# An antibody Fv against a DUF2147 domain-containing protein

The binder covers a patch of this DUF2147 domain-containing protein made mostly of β-strands. Charged side chains lie beside a tryptophan, a short glycine-alanine turn joins two strands, and a methionine and a threonine sit among small residues. All structures here are computed, and whether a change helps or hurts binding is a prediction that no measurement has checked.

Target: MMVLLAVAFGALPVWAGPKWKNLGDFTADGQAKEIAVGREISEIAIDVKEGSVIINTLWVREGAAKTEYTVGKRMNKGDATHFIKLGGKRMVTGFRISDGARGRYRVSVK

Starting Fv: VH: EVQLQQSGTVLARPGTSVKMSCKASGYTSTIDVTHWVKQRPGQGLEWIGSIVPAFGLTNYKQKFKGKAKLTAVTSASTAYMEVNSLTNEDSAVYYCTRGWEFRGMEYWGQGTLVTVSA VL: DIQMTQTTSSLSASLGDRVTIGCRASQDIKNELNWYQQKPDGAVRLLIYYNSKLHSGVPSRFSGSGSGTHFSLTISNLEQEDIGTYFCHQDPSSSWTFGSGTKLEIK

Folding the sequences together gives this model.
Amino acid sequence: MMVLLAVAFGALPVWAGPKWKNLGDFTADGQAKEIAVGREISEIAIDVKEGSVIINTLWVREGAAKTEYTVGKRMNKGDATHFIKLGGKRMVTGFRISDGARGRYRVSVK
Amino acid sequence: EVQLQQSGTVLARPGTSVKMSCKASGYTSTIDVTHWVKQRPGQGLEWIGSIVPAFGLTNYKQKFKGKAKLTAVTSASTAYMEVNSLTNEDSAVYYCTRGWEFRGMEYWGQGTLVTVSA
Amino acid sequence: DIQMTQTTSSLSASLGDRVTIGCRASQDIKNELNWYQQKPDGAVRLLIYYNSKLHSGVPSRFSGSGSGTHFSLTISNLEQEDIGTYFCHQDPSSSWTFGSGTKLEIK
């Protein structure tokens, strides 16, 4: 549920958590996806939007530094969101994702 | 097209420091990485380290930690490398490069020759 | 650290030849390998990234192939301007390691 913050006046619902930023939807066609980030993030979310996807590896870059996250599983539409926690806020410059199975998935960060 | 212009040849004495520059012109991205690469005479290419100028984020090869210092002035589109405590082993051509990290070292400067002699 | 081996230090070929330069990684680096050309005057340029993707402005006579631990750069229809030293380079982790280089000469 999304709550609009009204600044300036009145009593507001006190809910102001970090919001997920959508980085895009991708077809898991086996072509590596290279995604620009350029911000501090602490967590990555992968949601299947259509059909079935396989996510093999996600590489996180902090400039020249590269960290590999092995996902290594098939995910279907309706499955729970897959989360990758980075262990605190990190200045991430980009991702590379290896995928397959031809479904579609969404990548988000916070 | 990005072009990288490096500072000129340096003749230095042992025990001193040298600071060299790498100025970028043309379109660059805020997430581009500037790398520094060493090449001794007749030798191959050796990575020293990198900086993301927009964020000041640095990474160094272990052997160059404390030996090389990478900085940048983003408003001037210029990255710098300082090499301290010079010895004959530091005599080399030093290249700067720039690019998005998943695309490798897309653009290369012309190199800065550093010669260290007594 | 991952070691990159280019066992051929130099080779000679004729104009129009098809030339293949090899590169071996000490462990599986998947497709995370780049190729660079250094001209005799010292100028360096990127040829191929992510094993087989051609960098902008590089002639299509250059191609990369392989995977895992064995990689090749192929130059078809060799031209005079292809003289130089070719380096493979890997970045599958935080280490950026170049191969020792293969010098290509025209006979």

H: and L: mark the binder's heavy and light chains, and residues without a prefix belong to the target. Numbering is sequential along each chain. Each mutant is built on and compared with the best design so far, called the reference.

## CDR-H3 and the strand faces

Against the target, the H:Glu101→Gln form is predicted to perform better than the starting design. The CDR-H3 glutamate lies against Arg61 and hydrogen-bonds to Thr93. Glutamine keeps both contacts and also rests on Thr93. Its amide can donate as well as accept hydrogen bonds, which may suit this polar spot. This mutant becomes the reference.

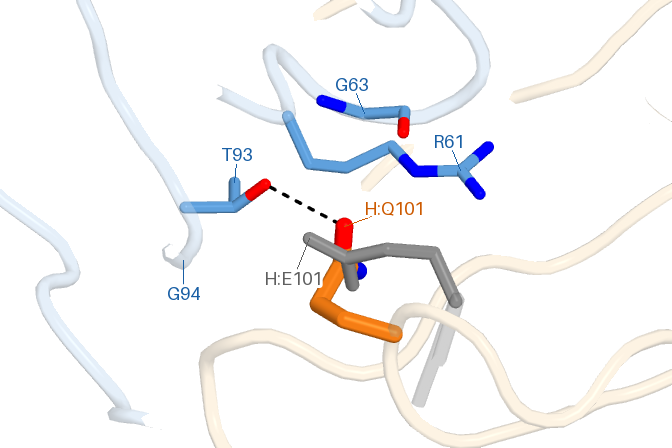
H:Glu101→Gln beside Arg61, Thr93 and Gly94, with the old side chain gray, the new one orange and target residues blue. The close-ups each come from a single predicted structure, whose polar contacts are dashed; the text counts only contacts that most of the models share.

Given H:Ser50→Lys + L:Ser93→Tyr, the mutant is expected to fall far short of the reference in binding. The CDR-H2 serine only grazes Ala64, and the CDR-L3 serine grazes Ala65 and Lys66. The mutant cannot be placed reliably on the target, so crowding by the larger side chains is only a guess.

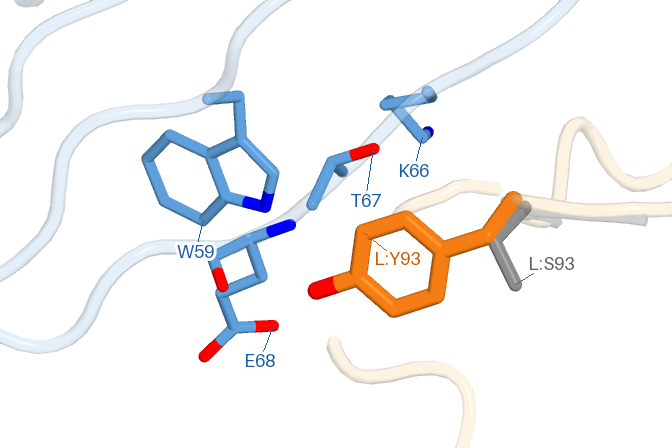
L:Ser93→Tyr laid onto the earlier design's pose, near Trp59, Lys66 and Glu68.

The H:Phe55→Asn + L:Asp91→Gln mutant is predicted to bind far worse. In CDR-H2, phenylalanine covers Gly38 and Met91, while asparagine reaches only Met91. In CDR-L3, aspartate forms a salt bridge with Arg61 and hydrogen-bonds through its backbone to Lys66, whereas glutamine offers just a backbone bond to Arg61. The loss of either nonpolar cover or charge could be responsible.

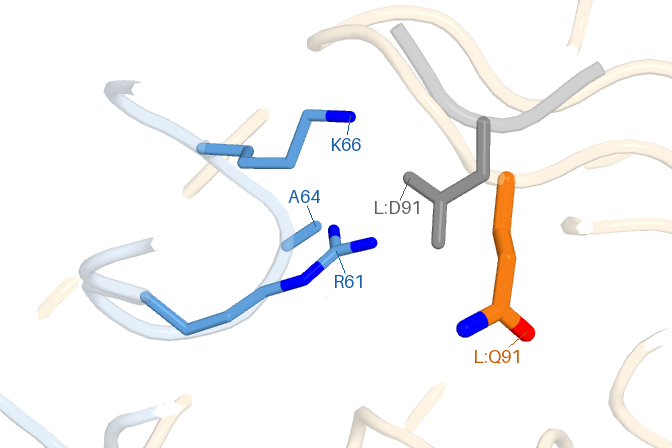
L:Asp91→Gln with Arg61, Ala64 and Lys66.

In the models, the H:Val33→Leu + H:Ala54→Ser + H:Phe102→Trp + L:Tyr50→Gly form performs better than the reference. Leucine in CDR-H1 extends valine's contact with Gly63 to Ala64. Tryptophan in CDR-H3 keeps phenylalanine's contacts with Trp59, Arg61, Phe95 and Arg96 and adds Glu34, but gives up Lys66, Gly94 and a backbone hydrogen bond to Arg96. Glycine removes the CDR-L2 tyrosine from Arg96, and neither H:Ala54 nor its replacement steadily touches the target. Fuller coverage of the turn and a broader aromatic ring are plausible gains, though no replacement is isolated. All four are carried forward.

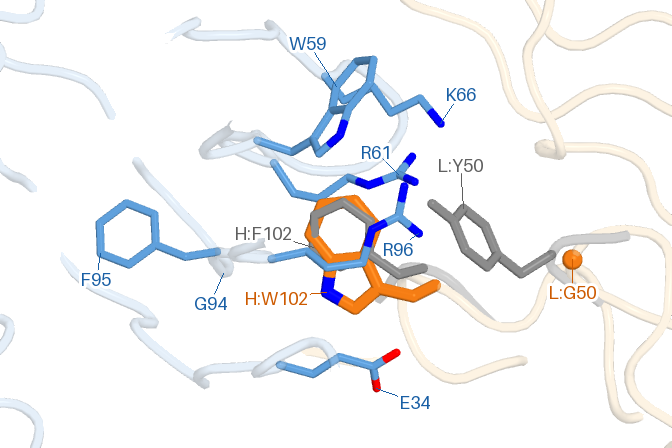
H:Phe102→Trp and L:Tyr50→Gly among Glu34, Trp59, Arg61, Phe95 and Arg96.

## Around the Gly63-Ala64 turn

With H:Asn59→Arg + L:Asp91→Pro, binding is expected to fall far below that of the reference. The CDR-H2 arginine lies against Ala64 and Ala65 but lacks asparagine's hydrogen bond to the Ala64 backbone. The aspartate, which in this reference pairs with both Arg61 and Lys66, gives way to a proline with no lasting contact. L:Glu32 also loses its salt bridge to Lys66, so damage to the polar network is a likely cause.

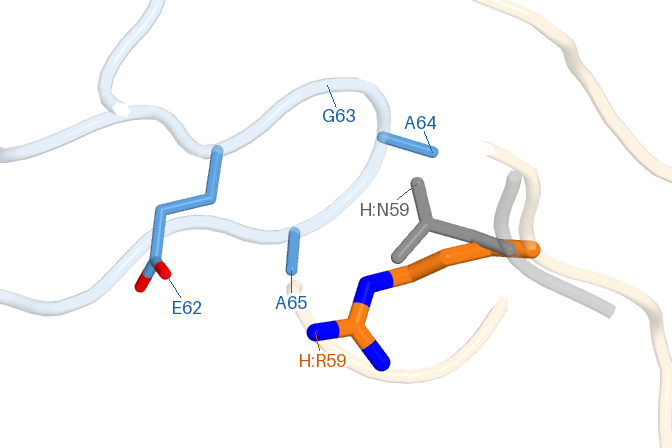
H:Asn59→Arg beside Glu62, Gly63, Ala64 and Ala65.

The H:Ser50→Phe mutant is computed to bind far worse. Where serine hardly reaches Ala64, the ring presses on Gly63 and Ala64, and both H:Leu33 and framework H:Trp47 lose their hold on the turn. This single replacement suggests that a small residue here leaves room for the turn to settle against its other partners.

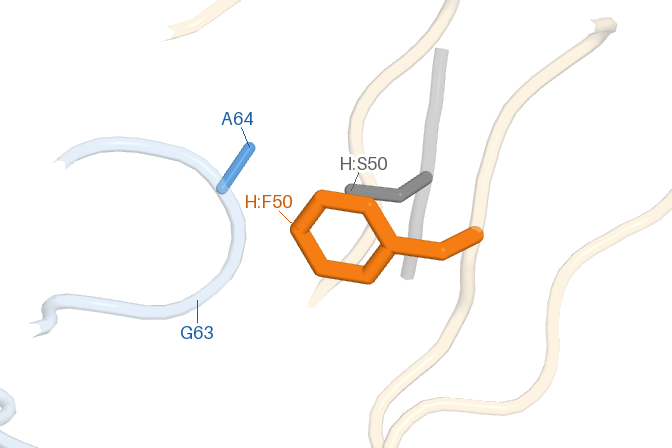
H:Ser50→Phe at Gly63 and Ala64.

The H:Leu57→Met form is predicted to perform on a par with the reference. Methionine keeps the CDR-H2 leucine's contact with Glu62 and adds Met91. The extra reach brings no evident benefit, so leucine stays.

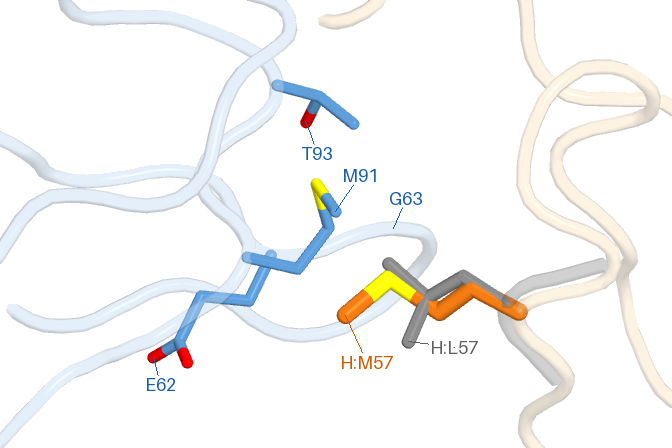
H:Leu57→Met near Glu62 and Met91.

## The Gly38-Met91 patch and Glu34

Given H:Ile31→Val + H:Ser50→Arg + H:Phe55→Met + L:Ser93→Asp, the mutant is expected to trail the reference by a wide margin. Valine in CDR-H1 nearly loses isoleucine's contact with Ala36, and the aspartate remains as peripheral as the serine it replaces. Methionine spreads beyond Gly38 and Met91 to Arg39, Val92 and Thr93. Arginine hydrogen-bonds to the Gly63 backbone, but the binder shifts and H:Leu33 again leaves the turn. Bulk in place of H:Ser50 is the leading suspect, although the other replacements may contribute.

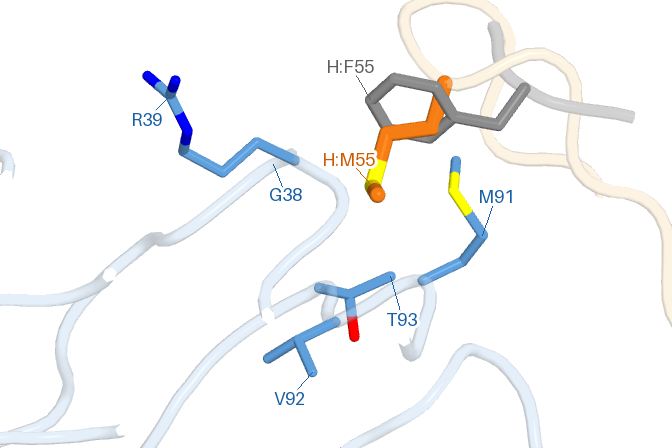
H:Phe55→Met with Gly38, Arg39, Met91, Val92 and Thr93.

The H:Ile31→Met mutant is predicted to bind about as well as the reference. Methionine trades Ala36 for Gly38 and Thr93, apparently an even exchange, and is not kept.

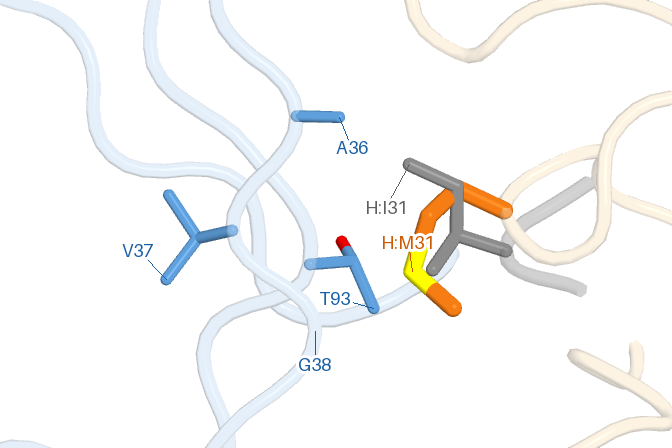
H:Ile31→Met near Ala36, Gly38 and Thr93.

Against the target, the modelled H:Phe55→Trp + L:Asp91→Asn form performs far worse than the reference. Tryptophan adds Arg39, Val92 and Thr93 to phenylalanine's contacts. Asparagine is close to aspartate in shape but neutral, and a backbone hydrogen bond to Arg61 takes the place of the salt bridges to Arg61 and Lys66. The lost charge plausibly outweighs the wider packing, though the larger ring may carry its own cost.

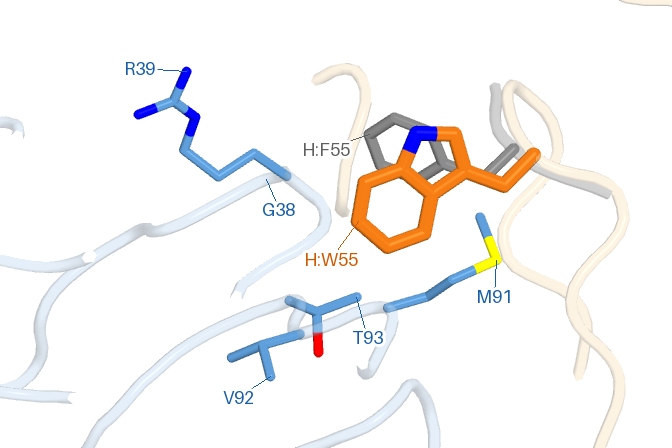
H:Phe55→Trp with Gly38, Arg39, Met91, Val92 and Thr93.

Given H:Arg103→Gly, the mutant is expected to fall short of the reference. This CDR-H3 arginine forms a salt bridge with Glu34, and glycine makes no stable contact. The charge pair appears useful, and glycine may also loosen the loop.

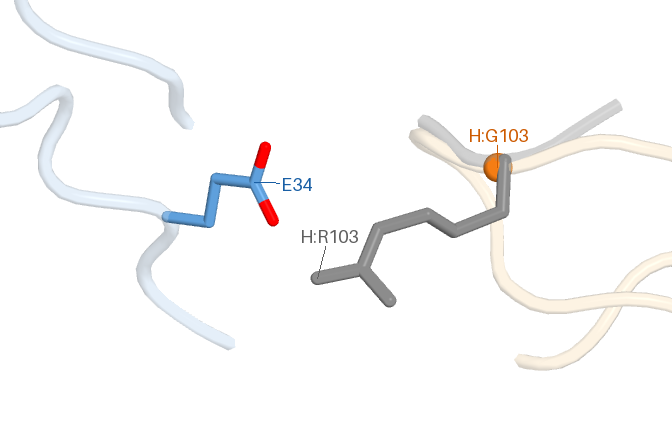
H:Arg103→Gly opposite Glu34.

The H:Ile31→Leu + H:Phe55→Leu mutant is predicted to bind better. H:Leu31 keeps Ala36 and picks up Gly38, while H:Leu55 gives up Gly38 and keeps Met91. The two leucines may share this patch more comfortably, but the contacts do not show which matters more. Both enter the reference.

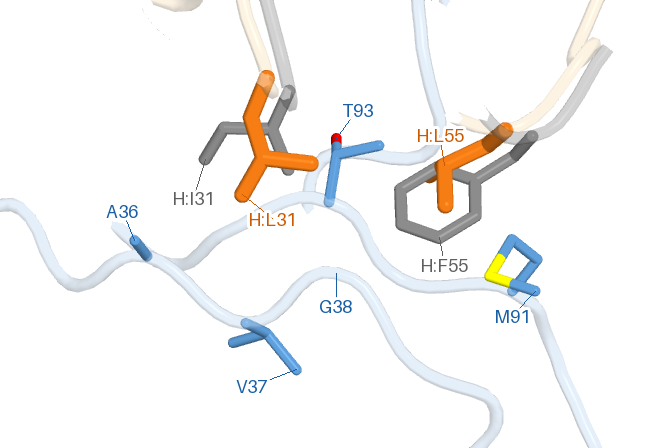
H:Ile31→Leu and H:Phe55→Leu around Ala36, Gly38 and Met91.

## The charged side chains at Lys66, Glu62 and Glu34

The L:Pro92→Lys form is computed to perform on a par with the reference. The CDR-L3 proline only brushes Ala64 and Lys66. Lysine leans on Trp59, while L:Asp91 loses its salt bridge to Arg61 and L:Ser93 its backbone hydrogen bond with Lys66. Gains and losses may cancel, and proline stays.

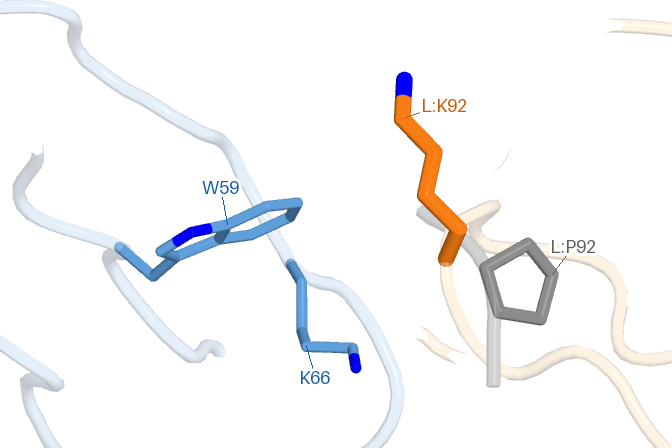
L:Pro92→Lys beside Trp59 and Lys66.

With L:Asp91→Glu + L:Pro92→Ser, binding is expected to be weaker than that of the reference. Serine, like proline, makes only glancing contact. Glutamate keeps the backbone hydrogen bond to Lys66 but forms neither of aspartate's salt bridges. Charge alone seems insufficient here, since an extra methylene may put the carboxylate out of position.

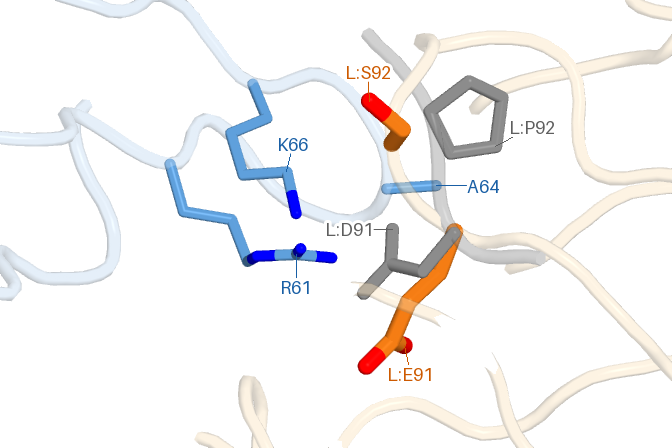
L:Asp91→Glu and L:Pro92→Ser with Arg61, Ala64 and Lys66.

The H:Leu57→Ala + H:Arg103→Gln mutant is predicted to bind worse. Alanine no longer reaches Glu62, glutamine loses the salt bridge to Glu34, and H:Gln101 drops a hydrogen bond to Thr93. This agrees with the earlier removal of the arginine, but leaves the cost of shortening the leucine unresolved.

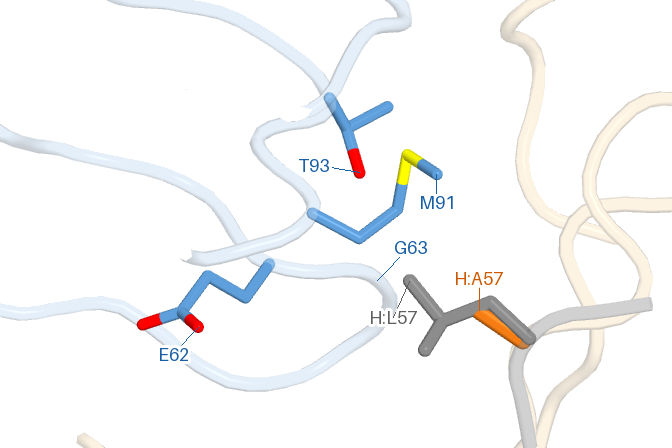
H:Leu57→Ala near Glu62, Gly63 and Met91.

## The whole interface

The best design carries H:Ile31→Leu + H:Val33→Leu + H:Ala54→Ser + H:Phe55→Leu + H:Glu101→Gln + H:Phe102→Trp + L:Tyr50→Gly. It is predicted to bind far better than the starting Fv, and its interface is modelled with confidence.

Final Fv: VH: EVQLQQSGTVLARPGTSVKMSCKASGYTSTLDLTHWVKQRPGQGLEWIGSIVPSLGLTNYKQKFKGKAKLTAVTSASTAYMEVNSLTNEDSAVYYCTRGWQWRGMEYWGQGTLVTVSA VL: DIQMTQTTSSLSASLGDRVTIGCRASQDIKNELNWYQQKPDGAVRLLIYGNSKLHSGVPSRFSGSGSGTHFSLTISNLEQEDIGTYFCHQDPSSSWTFGSGTKLEIK

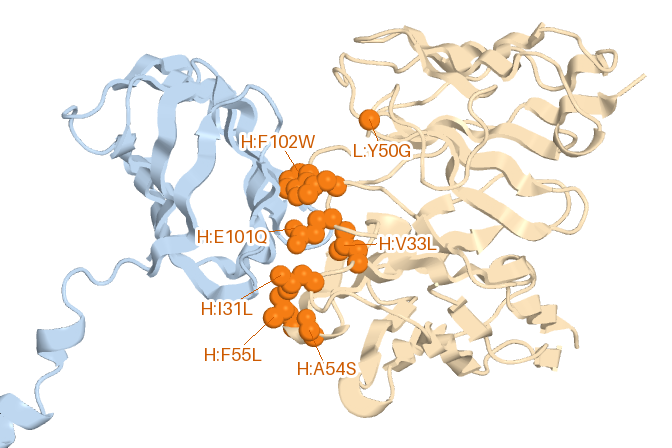
The final complex, with the target pale blue, the binder pale orange and side chains that differ from the start as orange spheres.

On the strand faces, the predictions favor a neutral amide at H:Gln101, hydrogen-bonded to Thr93 and Gly94, next to a large aromatic at H:Trp102 that lies against Trp59, Arg61 and Arg96. They also favor complementary charges: the short acid L:Asp91 for Arg61 and Lys66, and the basic H:Arg103 for Glu34. Every mutant lacking either fares worse, although L:Asp91 is never replaced alone. L:Glu32 pairs with Lys66 and Arg96, and L:Lys30 with Glu68, but neither position is tested.

Around the turn, the favored arrangement keeps H:Ser50 small, with H:Leu33 and H:Trp47 packing against Ala64 and H:Asn59 and L:Trp96 bonding to its backbone. Medium-sized aliphatic side chains at H:Leu31 and H:Leu55 suit Ala36, Gly38 and Met91, and leucine or methionine serves opposite Glu62. The predictions argue against crowding the turn, neutralizing or lengthening L:Asp91, and giving up a well-placed salt bridge on the assumption that more packing elsewhere will repay it.